Student: The target is an HTH arsR-type domain-containing protein from the TACK group of archaea, a family whose helix-turn-helix folds typically bind DNA. Target sequence: MKRGAWSLVEEALGSLGRLKIMRELLRNPRKARTRYSISRATGLKMEDVKAHLETLTEKGWVIQYPYKPRTYRPNMENRLVKLLKQFIEEVERSEAKGPPA
The binder is a nanobody of 122 residues, and both chains are numbered sequentially as shown, not by an antibody scheme. Starting binder sequence: QVQLQESGGGLVQAGGSLRLSCAASGRTSSIKVMGWFRQAPGKEREFVAAVTWSGETTYNADSVKGRFTISRDNAKNTVSLQMNSLKPEDTAVYYCAAERRYSMTEEKFDYWGQGTQVTVSS

Structure prediction before any mutation:
């Protein structure tokens, strides 16, 4: 059964931790990252990173690879992940121009 | 429910090639990843390769990288494994597997085929 698009977004990104993880992964979408690398980059605890990645993988925003240790990449086949990347780029472009006085 | 049927196994000389196929039937709309695992006698089953249902994202185990190619082309309910430069250590039963998530780890695969024997002679 198809769910509304906002429900999919809320389930994946309704946590500051999951948004931080997606931002970090989307800086280099082709680079597979371990939980440890993500934890260091985001400041999130390893247990929280593990739980967030399980949710993101279940919801189709992240792909888990069978390396040991496991590695993760953003799922660039997911249209919502592509849109999130574009959104992040726009936010960063706006910051580079500087805020209005 | 999803049913998986492998084909294309057999006996081949070292250096030769084989192409395995896996046909999926049933509720295939739920499948997100398909892959191949293999098990040699007396060894644990190991991951070989996987591909997303769209065919866009693939991953190969290091032991077969550059020699095996997984694809999902032209037959949307079929996944193929092209095996080139075969070695005696590639001898195993090859299992097709499918899952409903984007995890390429063995414990996440929900559906499994019966297996097809590949034997590589020296």
């Amino acid at each position: 059964m198809k769910r509304g698009a906002w429900s999919l977004v809320e389930e994946a990104l309704g946590s500051l931790g999951r948004l931080k993880i997606m931002r970090e992964l989307l800086r280099n979408p082709r680079k597979a990252r371990t939980r440890y690398s993500i934890s260091r980059a985001t400041g999130l605890k390893m247990e929280d990173v593990k739980a967030h990645l399980e949710t993101l993988t279940e919801k189709g925003w992240v792909i888990q690879y069978p390396y040991k240790p496991r590695t993760y990449r953003p799922n660039m086949e997911n249209r919502l992940v592509k849109l999130l990347k574009q959104f992040i780029e726009e936010v960063e472009r706006s910051e580079a121009k500087g805020p209005p006085a | 429910q999803v049913q998986l049927q492998e084909s294309g196994g057999g006996l081949v000389q070292a250096g030769g090639s084989l192409r395995l196929s896996c046909a999926a039937s049933g509720r295939t709309s739920s499948i997100k990843v398909m892959g191949w695992f293999r098990q040699a006698p007396g060894k644990e089953r190991e991951f070989v390769a996987a591909v997303t249902w769209s065919g866009e994202t693939t991953y190969n185990a290091d032991s077969v990288k550059g020699r095996f190619t997984i694809s999902r082309d032209n037959a949307k309910n079929t996944v193929s494994l092209q095996m080139n430069s075969l070695k005696p250590e590639d001898t195993a039963v090859y299992y097709c597997a499918a899952e409903r998530r984007y995890s390429m780890t063995e414990e996440k695969f929900d559906y499994w085929g019966q297996g097809t024997q590949v034997t590589v002679s020296s």
Which part of the target does the nanobody sit on, and what holds it there?

Tutor: It sits on a strand, V62 to Y65, with the loop residues around it: G60, P66, Y67, R70, N75 and E77. T57 and E58, at the end of a helix, complete the site. So the surface mixes greasy and aromatic patches with a positive charge at R70 and negative ones at E58 and E77. Both the structures and the binding outcomes we discuss are computed; nobody has measured them.

In the starting design, CDR3 does much of the work. The binder's Y102 and M104 pair backbone to backbone with the target's Q64, S103 hydrogen-bonds to Q64, and E107 forms a salt bridge with R70. From CDR2, T52, S54 and T57 hydrogen-bond to E77, while Y59 packs against Y65, P66 and Y67. Framework residue F47 rests on P66.

Student: Start with T to G at position 105, in CDR3. That threonine packs against Q64, P66 and R70. How does the variant compare with the starting design?

Tutor: It is a far poorer predicted binder, so the starting design remains the running best. The threonine's contacts have no dependable replacement, because the model can't settle on a binding pose. A likely reason is that glycine has no side chain to fill the space beside those three residues.

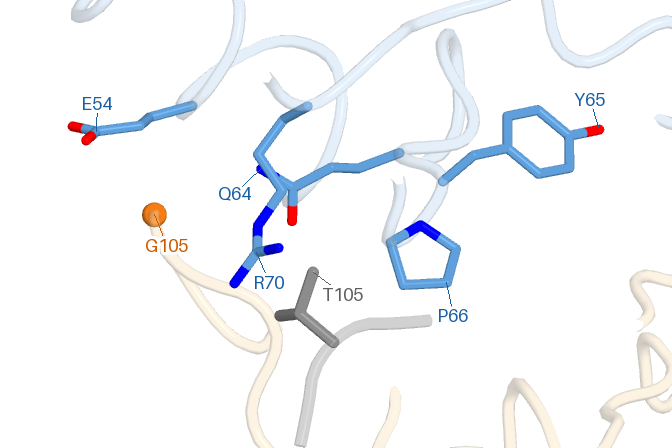
T to G at position 105 laid onto the earlier design's pose, near target residues E54, Q64, Y65, P66 and R70; the old side chain is gray, the new one orange and the target's residues blue. In every panel, a dashed line is a polar contact in that particular model; the text follows the consensus of the predictions, so the two can differ.

Student: Next is K to I at position 108, near the end of CDR3. The lysine has only a glancing contact with Q64. What happens when a greasy side chain takes its place?

Tutor: The variant is expected to be a weaker binder, and the lysine stays. The predicted pose becomes unreliable, which is more than the loss of one slight contact would suggest. The contacts don't explain why.

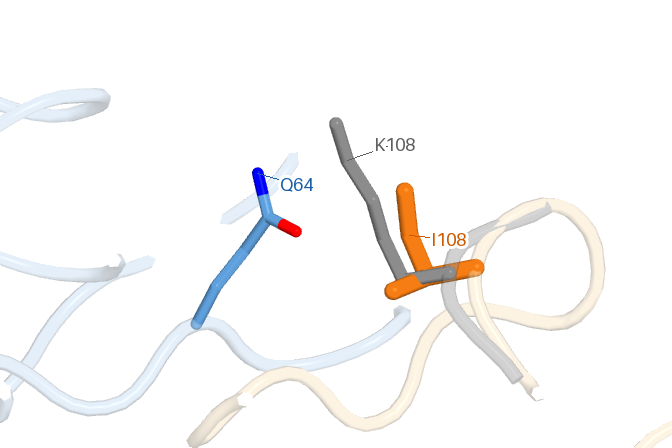
K to I at position 108, with target residue Q64.

Student: What about E to N at position 107? This CDR3 glutamate makes the salt bridge with the target's R70.

Tutor: This one is a poorer predicted binder too, and is not carried forward. N107 has no lasting contact with the target, although the binder's D62 now packs against Y67. Asparagine is polar but uncharged, so it probably can't replace the glutamate's attraction to the positive R70.

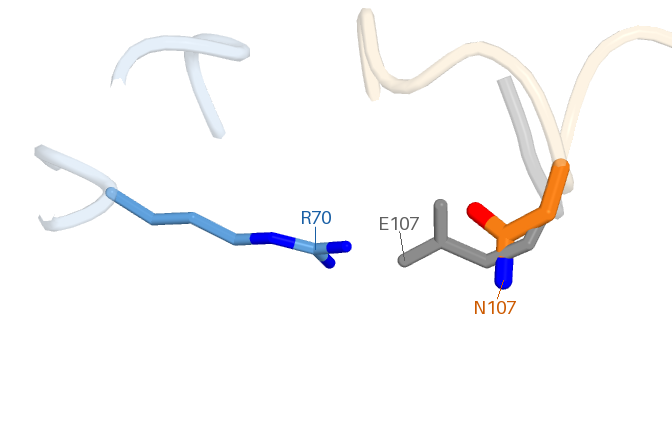
E to N at position 107, with target residue R70.

Student: Now R to T at position 101, also in CDR3. The arginine packs against the target's E58, which carries the opposite charge. Does the shorter, neutral threonine help or hurt?

Tutor: It helps: the variant is a better predicted binder and becomes the running best. T101 only grazes T57 and E58. Around it, the binder's T57 gains packing on Y65, while Y59 loses its own. S103 gives up its earlier hydrogen bond and packing with Q64, but now bonds to it through its backbone. That is a mixed exchange, and it doesn't clearly account for the gain.

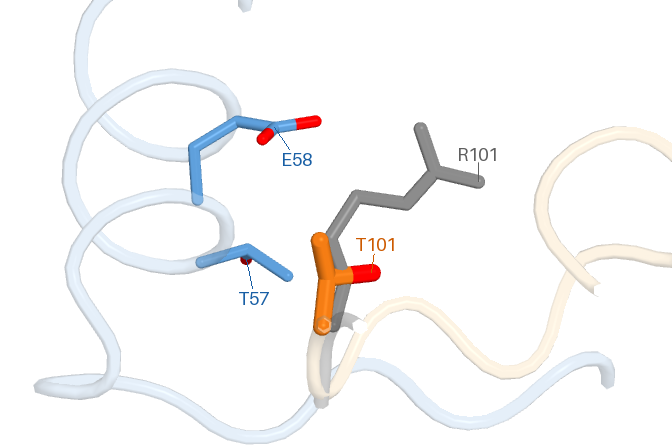
R to T at position 101, with target residues T57 and E58.

Student: With T101 in place, the next substitution is at the same position: T to A. Both residues are small, but alanine lacks the hydroxyl. Does that matter?

Tutor: It seems to matter a great deal, since the variant is expected to be a much weaker binder. The running best keeps T101. A101 grazes the same two target residues, T57 and E58. Elsewhere, Y59 regains packing on Y65, but T105 loses a hydrogen bond to Q64. The lost polarity may contribute, though contacts this similar at position 101 don't explain so large a drop.

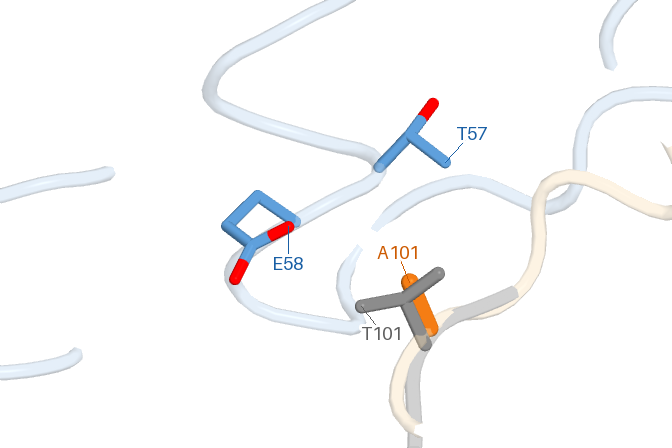
T to A at position 101, with target residues T57 and E58.

Student: Then M to A at position 104, in the middle of CDR3. In the running best, that methionine packs against P66. What does trimming it do?

Tutor: The result is a far poorer predicted binder, and M104 stays. No trustworthy pose remains in which A104 could be said to keep the contact. Alanine is still nonpolar but much smaller, so it probably covers too little of the greasy surface.

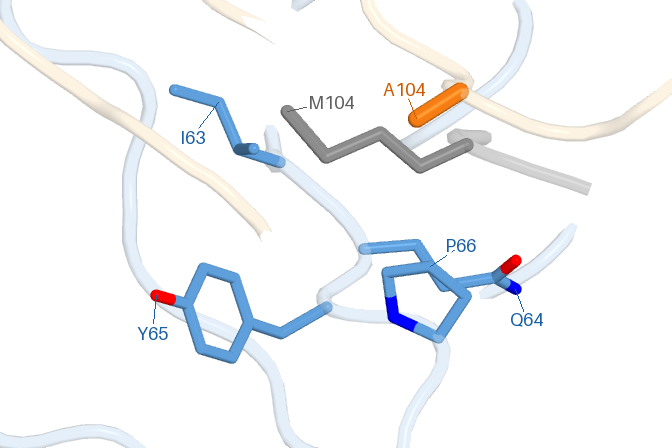
M to A at position 104, with target residues I63, Q64, Y65 and P66.

Student: Let's move to CDR2, with Y to I at position 59. The tyrosine lies against P66 and Y67. Can a branched, greasy residue do the same job?

Tutor: Not as well, by this prediction: the variant is a poorer binder, and Y59 is retained. I59 touches Y65 and Y67 but no longer packs on P66. The neighboring T57 of the binder also loses its packing on I63 and Y65. Isoleucine's different shape probably fits this patch less well, even though it is greasy.

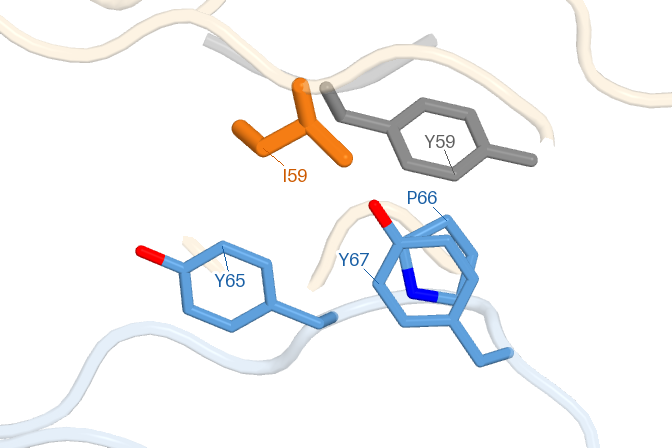
Y to I at position 59, with target residues Y65, P66 and Y67.

Student: Back in CDR3, consider S to L at position 103. The serine's backbone hydrogen-bonds to Q64. Leucine has a backbone too, so how does the variant fare?

Tutor: It is expected to be a much weaker binder, and S103 remains. The model finds no convincing pose, so the bond to Q64 can't be counted on. The bulk and greasiness of leucine may suit this spot badly beside the polar Q64.

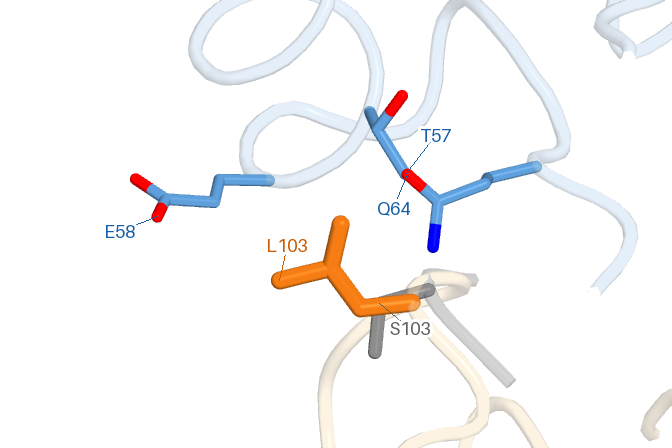
S to L at position 103, with target residues T57, E58 and Q64.

Student: Position 105 comes up again, this time as T to A. In the running best, T105 hydrogen-bonds to Q64. What happens without the hydroxyl?

Tutor: This is a better predicted binder, and A105 joins T101 in the running best. The hydrogen bond goes, and A105 packs against R70 instead. Y59 regains its packing on Y65 and bonds to Y67, and Y102 adds a backbone pairing with the target's T57. On the other side of the ledger, the binder's T57 no longer packs on Y65, Y102 leaves N75, and S103 loses its backbone bond to Q64. The small nonpolar side chain may suit the spot, with the new contacts nearby plausibly helping.

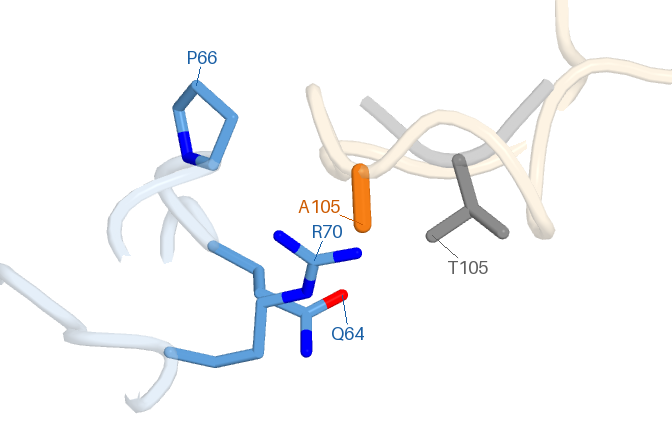
T to A at position 105, with target residues Q64, P66 and R70.

Student: From there, what does A to D at position 105 do? It places a negative charge next to the positive R70.

Tutor: Despite that pairing, it is a far poorer predicted binder, and A105 is kept. D105 does form a salt bridge with R70 and a hydrogen bond to Q64. Meanwhile Y59 loses its bond to Y67, and Y102 loses its backbone pairing with T57. S103 now bonds to Q64 through its backbone in place of its earlier hydrogen bond, and F47 gains packing on Y67. One possibility is that burying a charge here costs more than the new contacts return, but the contacts alone don't settle it.

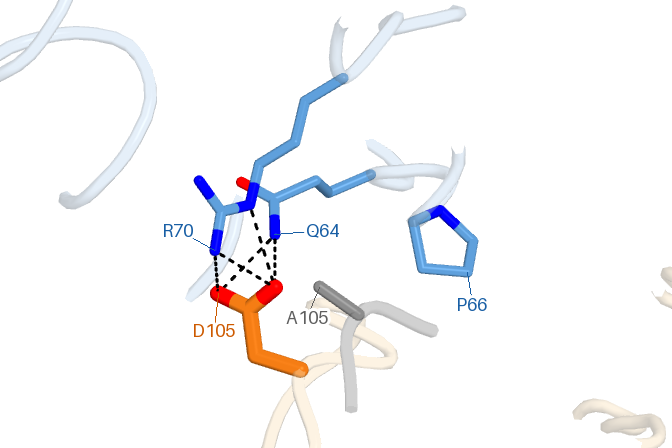
A to D at position 105, with target residues Q64, P66 and R70.

Student: How about S to Y at position 54, in CDR2? The serine hydrogen-bonds to the target's E77, and tyrosine is much larger.

Tutor: The variant is expected to bind more weakly, so S54 stays. Y54 packs against E77 but loses the hydrogen bond. E56 gains a backbone bond to E77, and Y102 packs on N75, yet neither appears to make up the difference. Packing an aromatic ring on a charged residue is probably a poor trade for a polar contact.

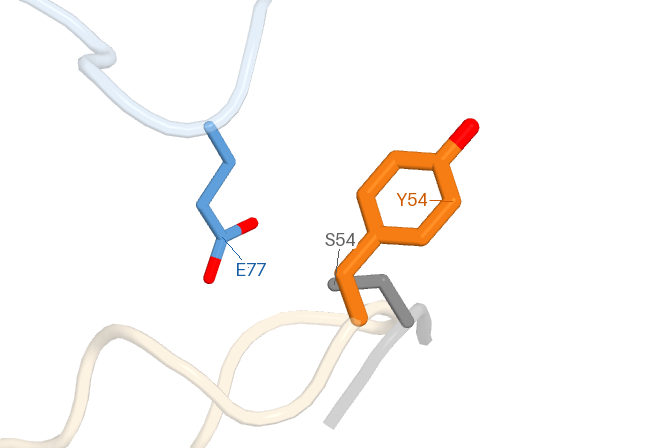
S to Y at position 54, with target residue E77.

Student: Position 107 returns with E to G. The glutamate still holds its salt bridge with R70 in the running best. What does removing the whole side chain do?

Tutor: It gives a far poorer predicted binder, and E107 is retained. G107 makes no stable contact with the target. The changes spread, too: A105 stops packing on R70, Y59 loses its bond to Y67, and Y102 trades its backbone pairing with T57 for packing on N75. As with asparagine earlier, the missing negative charge is the likeliest reason.

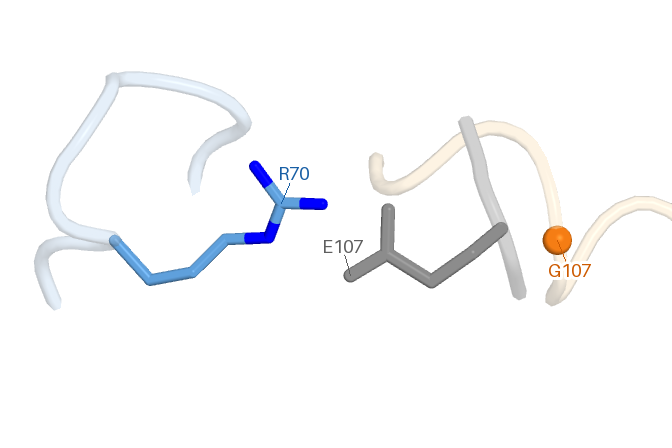
E to G at position 107, with target residue R70.

Student: Now Y to L at position 59. The tyrosine packs against Y65, P66 and Y67 and hydrogen-bonds to Y67. Leucine is greasy but has no hydroxyl or ring.

Tutor: The prediction barely separates the two, so the running best keeps its tyrosine. L59 packs on the same three target residues and gives up only the hydrogen bond. That bond therefore seems to add little, and broad greasy coverage appears to be enough. The earlier isoleucine, which missed P66, fits that reading.

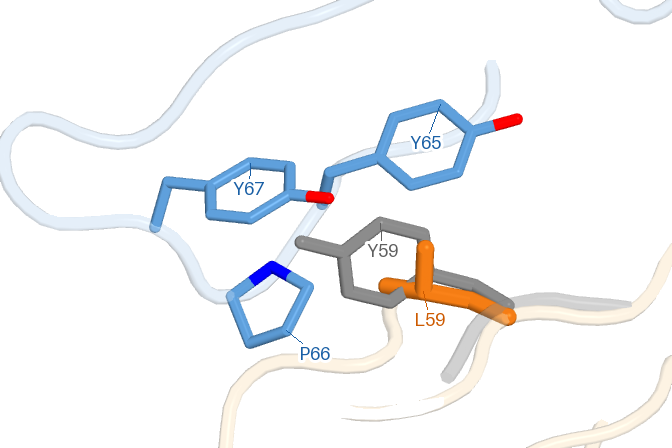
Y to L at position 59, with target residues Y65, P66 and Y67.

Student: What if M at position 104 becomes E? The methionine packs against Y65 and P66, and its backbone pairs with Q64.

Tutor: That variant is expected to be a much weaker binder, and M104 stays. The model offers no dependable pose for it. Glutamate is long enough to reach, but its charge is probably unwelcome against the greasy faces of Y65 and P66.

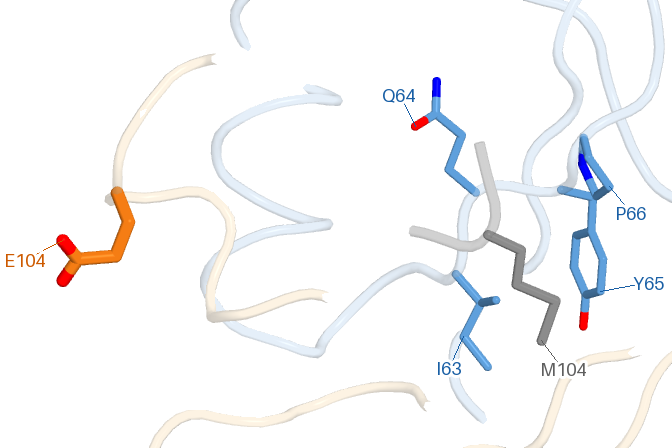
M to E at position 104 laid onto the earlier design's pose, with target residues I63, Q64, Y65 and P66.

Student: In CDR2, T to Q at position 52 swaps a short polar residue for a longer one. T52 both packs on and hydrogen-bonds to E77. Does the extra reach pay?

Tutor: It doesn't in this model: the variant is a far poorer predicted binder, and T52 remains. Q52 keeps both contacts with E77 and even adds a hydrogen bond to N75. But S54 loses its bond to E77, and E56 swaps its packing there for a backbone bond. The larger side chain may be crowding its neighbors.

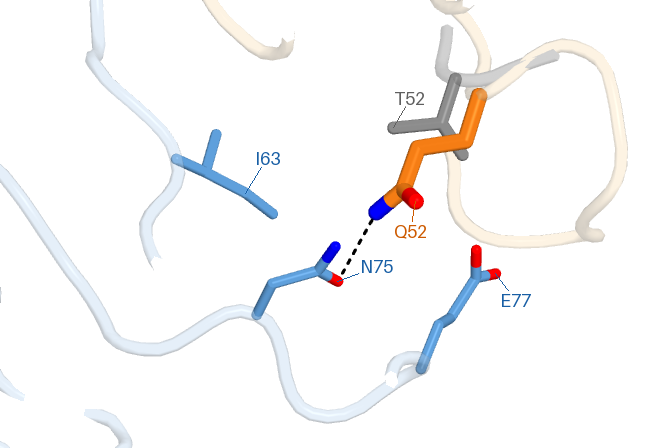
T to Q at position 52, with target residues I63, N75 and E77.

Student: E to S at position 99 is different, because this CDR3 glutamate has no stable contact with the target. Can the substitution matter at all?

Tutor: Apparently it can. The variant is a better predicted binder, and S99 joins T101 and A105 in the running best. S99 doesn't make any lasting contact with the target either, so the contacts give no reason for the improvement.

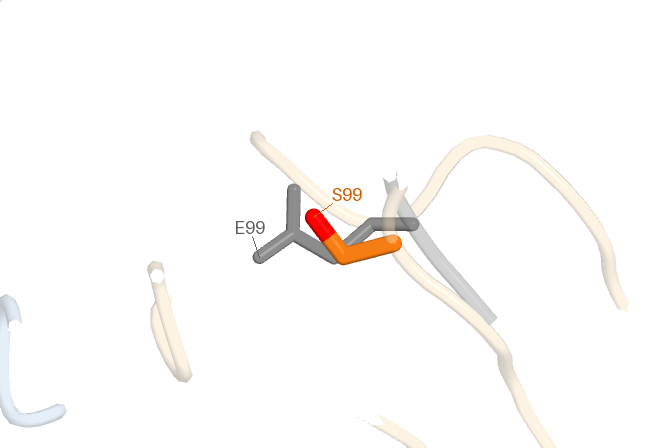
E to S at position 99, with no target residue close enough to be drawn.

Student: Then A to V at position 105 adds a little greasy bulk where alanine packs on R70. What is its effect?

Tutor: There is essentially no change in predicted binding, and A105 is kept. V105 packs on Q64 and P66 as well as R70, but the added contacts bring no visible benefit. A modest nonpolar side chain seems to be sufficient here.

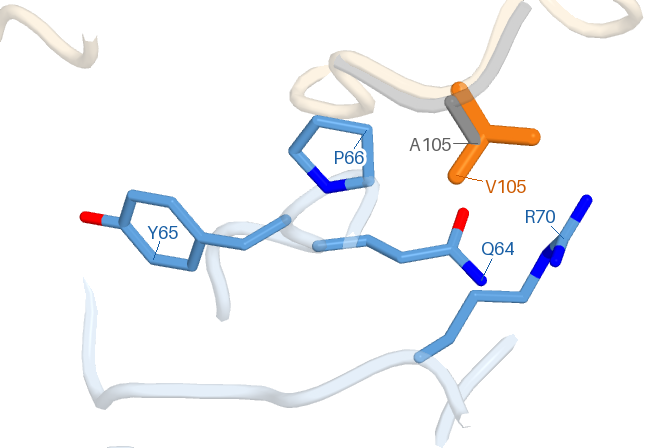
A to V at position 105, with target residues Q64, Y65, P66 and R70.

Student: And E to G at position 106? This CDR3 glutamate just brushes R70, next door to the E107 salt bridge.

Tutor: The variant is predicted to bind about as well as the running best, which keeps E106. G106 brushes R70 in the same way, so the glutamate's side chain seems to contribute little.

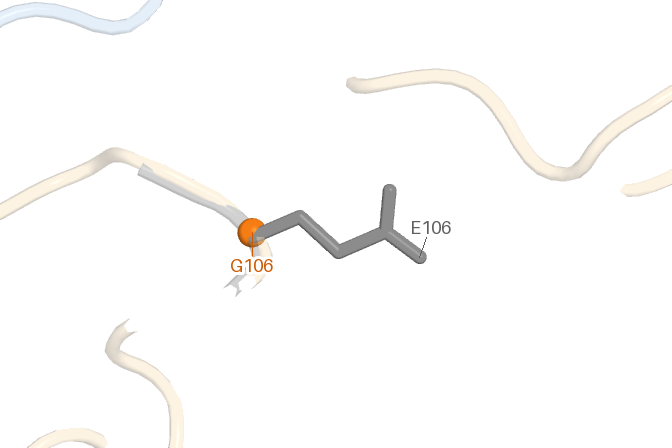
E to G at position 106, with no target residue close enough to be drawn.

Student: That was the last variant. Where does the design end up?

Tutor: The overall best carries three substitutions: E to S at position 99, R to T at 101 and T to A at 105. It is a far better predicted binder than the starting design. Final binder sequence: QVQLQESGGGLVQAGGSLRLSCAASGRTSSIKVMGWFRQAPGKEREFVAAVTWSGETTYNADSVKGRFTISRDNAKNTVSLQMNSLKPEDTAVYYCAASRTYSMAEEKFDYWGQGTQVTVSS

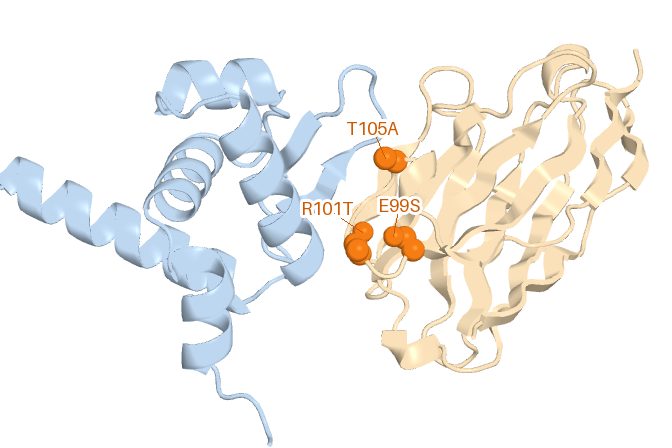
The whole final complex, with the target in pale blue, the binder in pale orange and the side chains that differ from the start as orange spheres.

Student: So what does this target want from a binder?

Tutor: The predictions favor a CDR3 that lies along the strand at Q64, with Y102 and M104 pairing through their backbones. Position 104 wants a long, greasy side chain against Y65 and P66; alanine and glutamate both fare badly. Position 103 favors a small polar serine over leucine. Position 105 wants something small and nonpolar, alanine or valine, while glycine and aspartate are poor choices. Position 107 needs a negative charge for R70, but that doesn't extend to its neighbors: the charge at 105 hurts, and the one at 106 is dispensable.

In CDR2, short polar residues at 52 and 54 suit E77 better than the larger ones tried. Position 59 wants greasy coverage of Y65, P66 and Y67, from tyrosine or leucine rather than isoleucine.

Some preferences are clear without being explained: threonine over arginine or alanine at 101, serine over glutamate at 99, and lysine over isoleucine at 108. F47, E56, T57 and Y102 also touch the target but were never varied, so their importance is still a guess. The main things to avoid are a charge set against the greasy patch, bulk beside E77 and the loss of the partner for R70.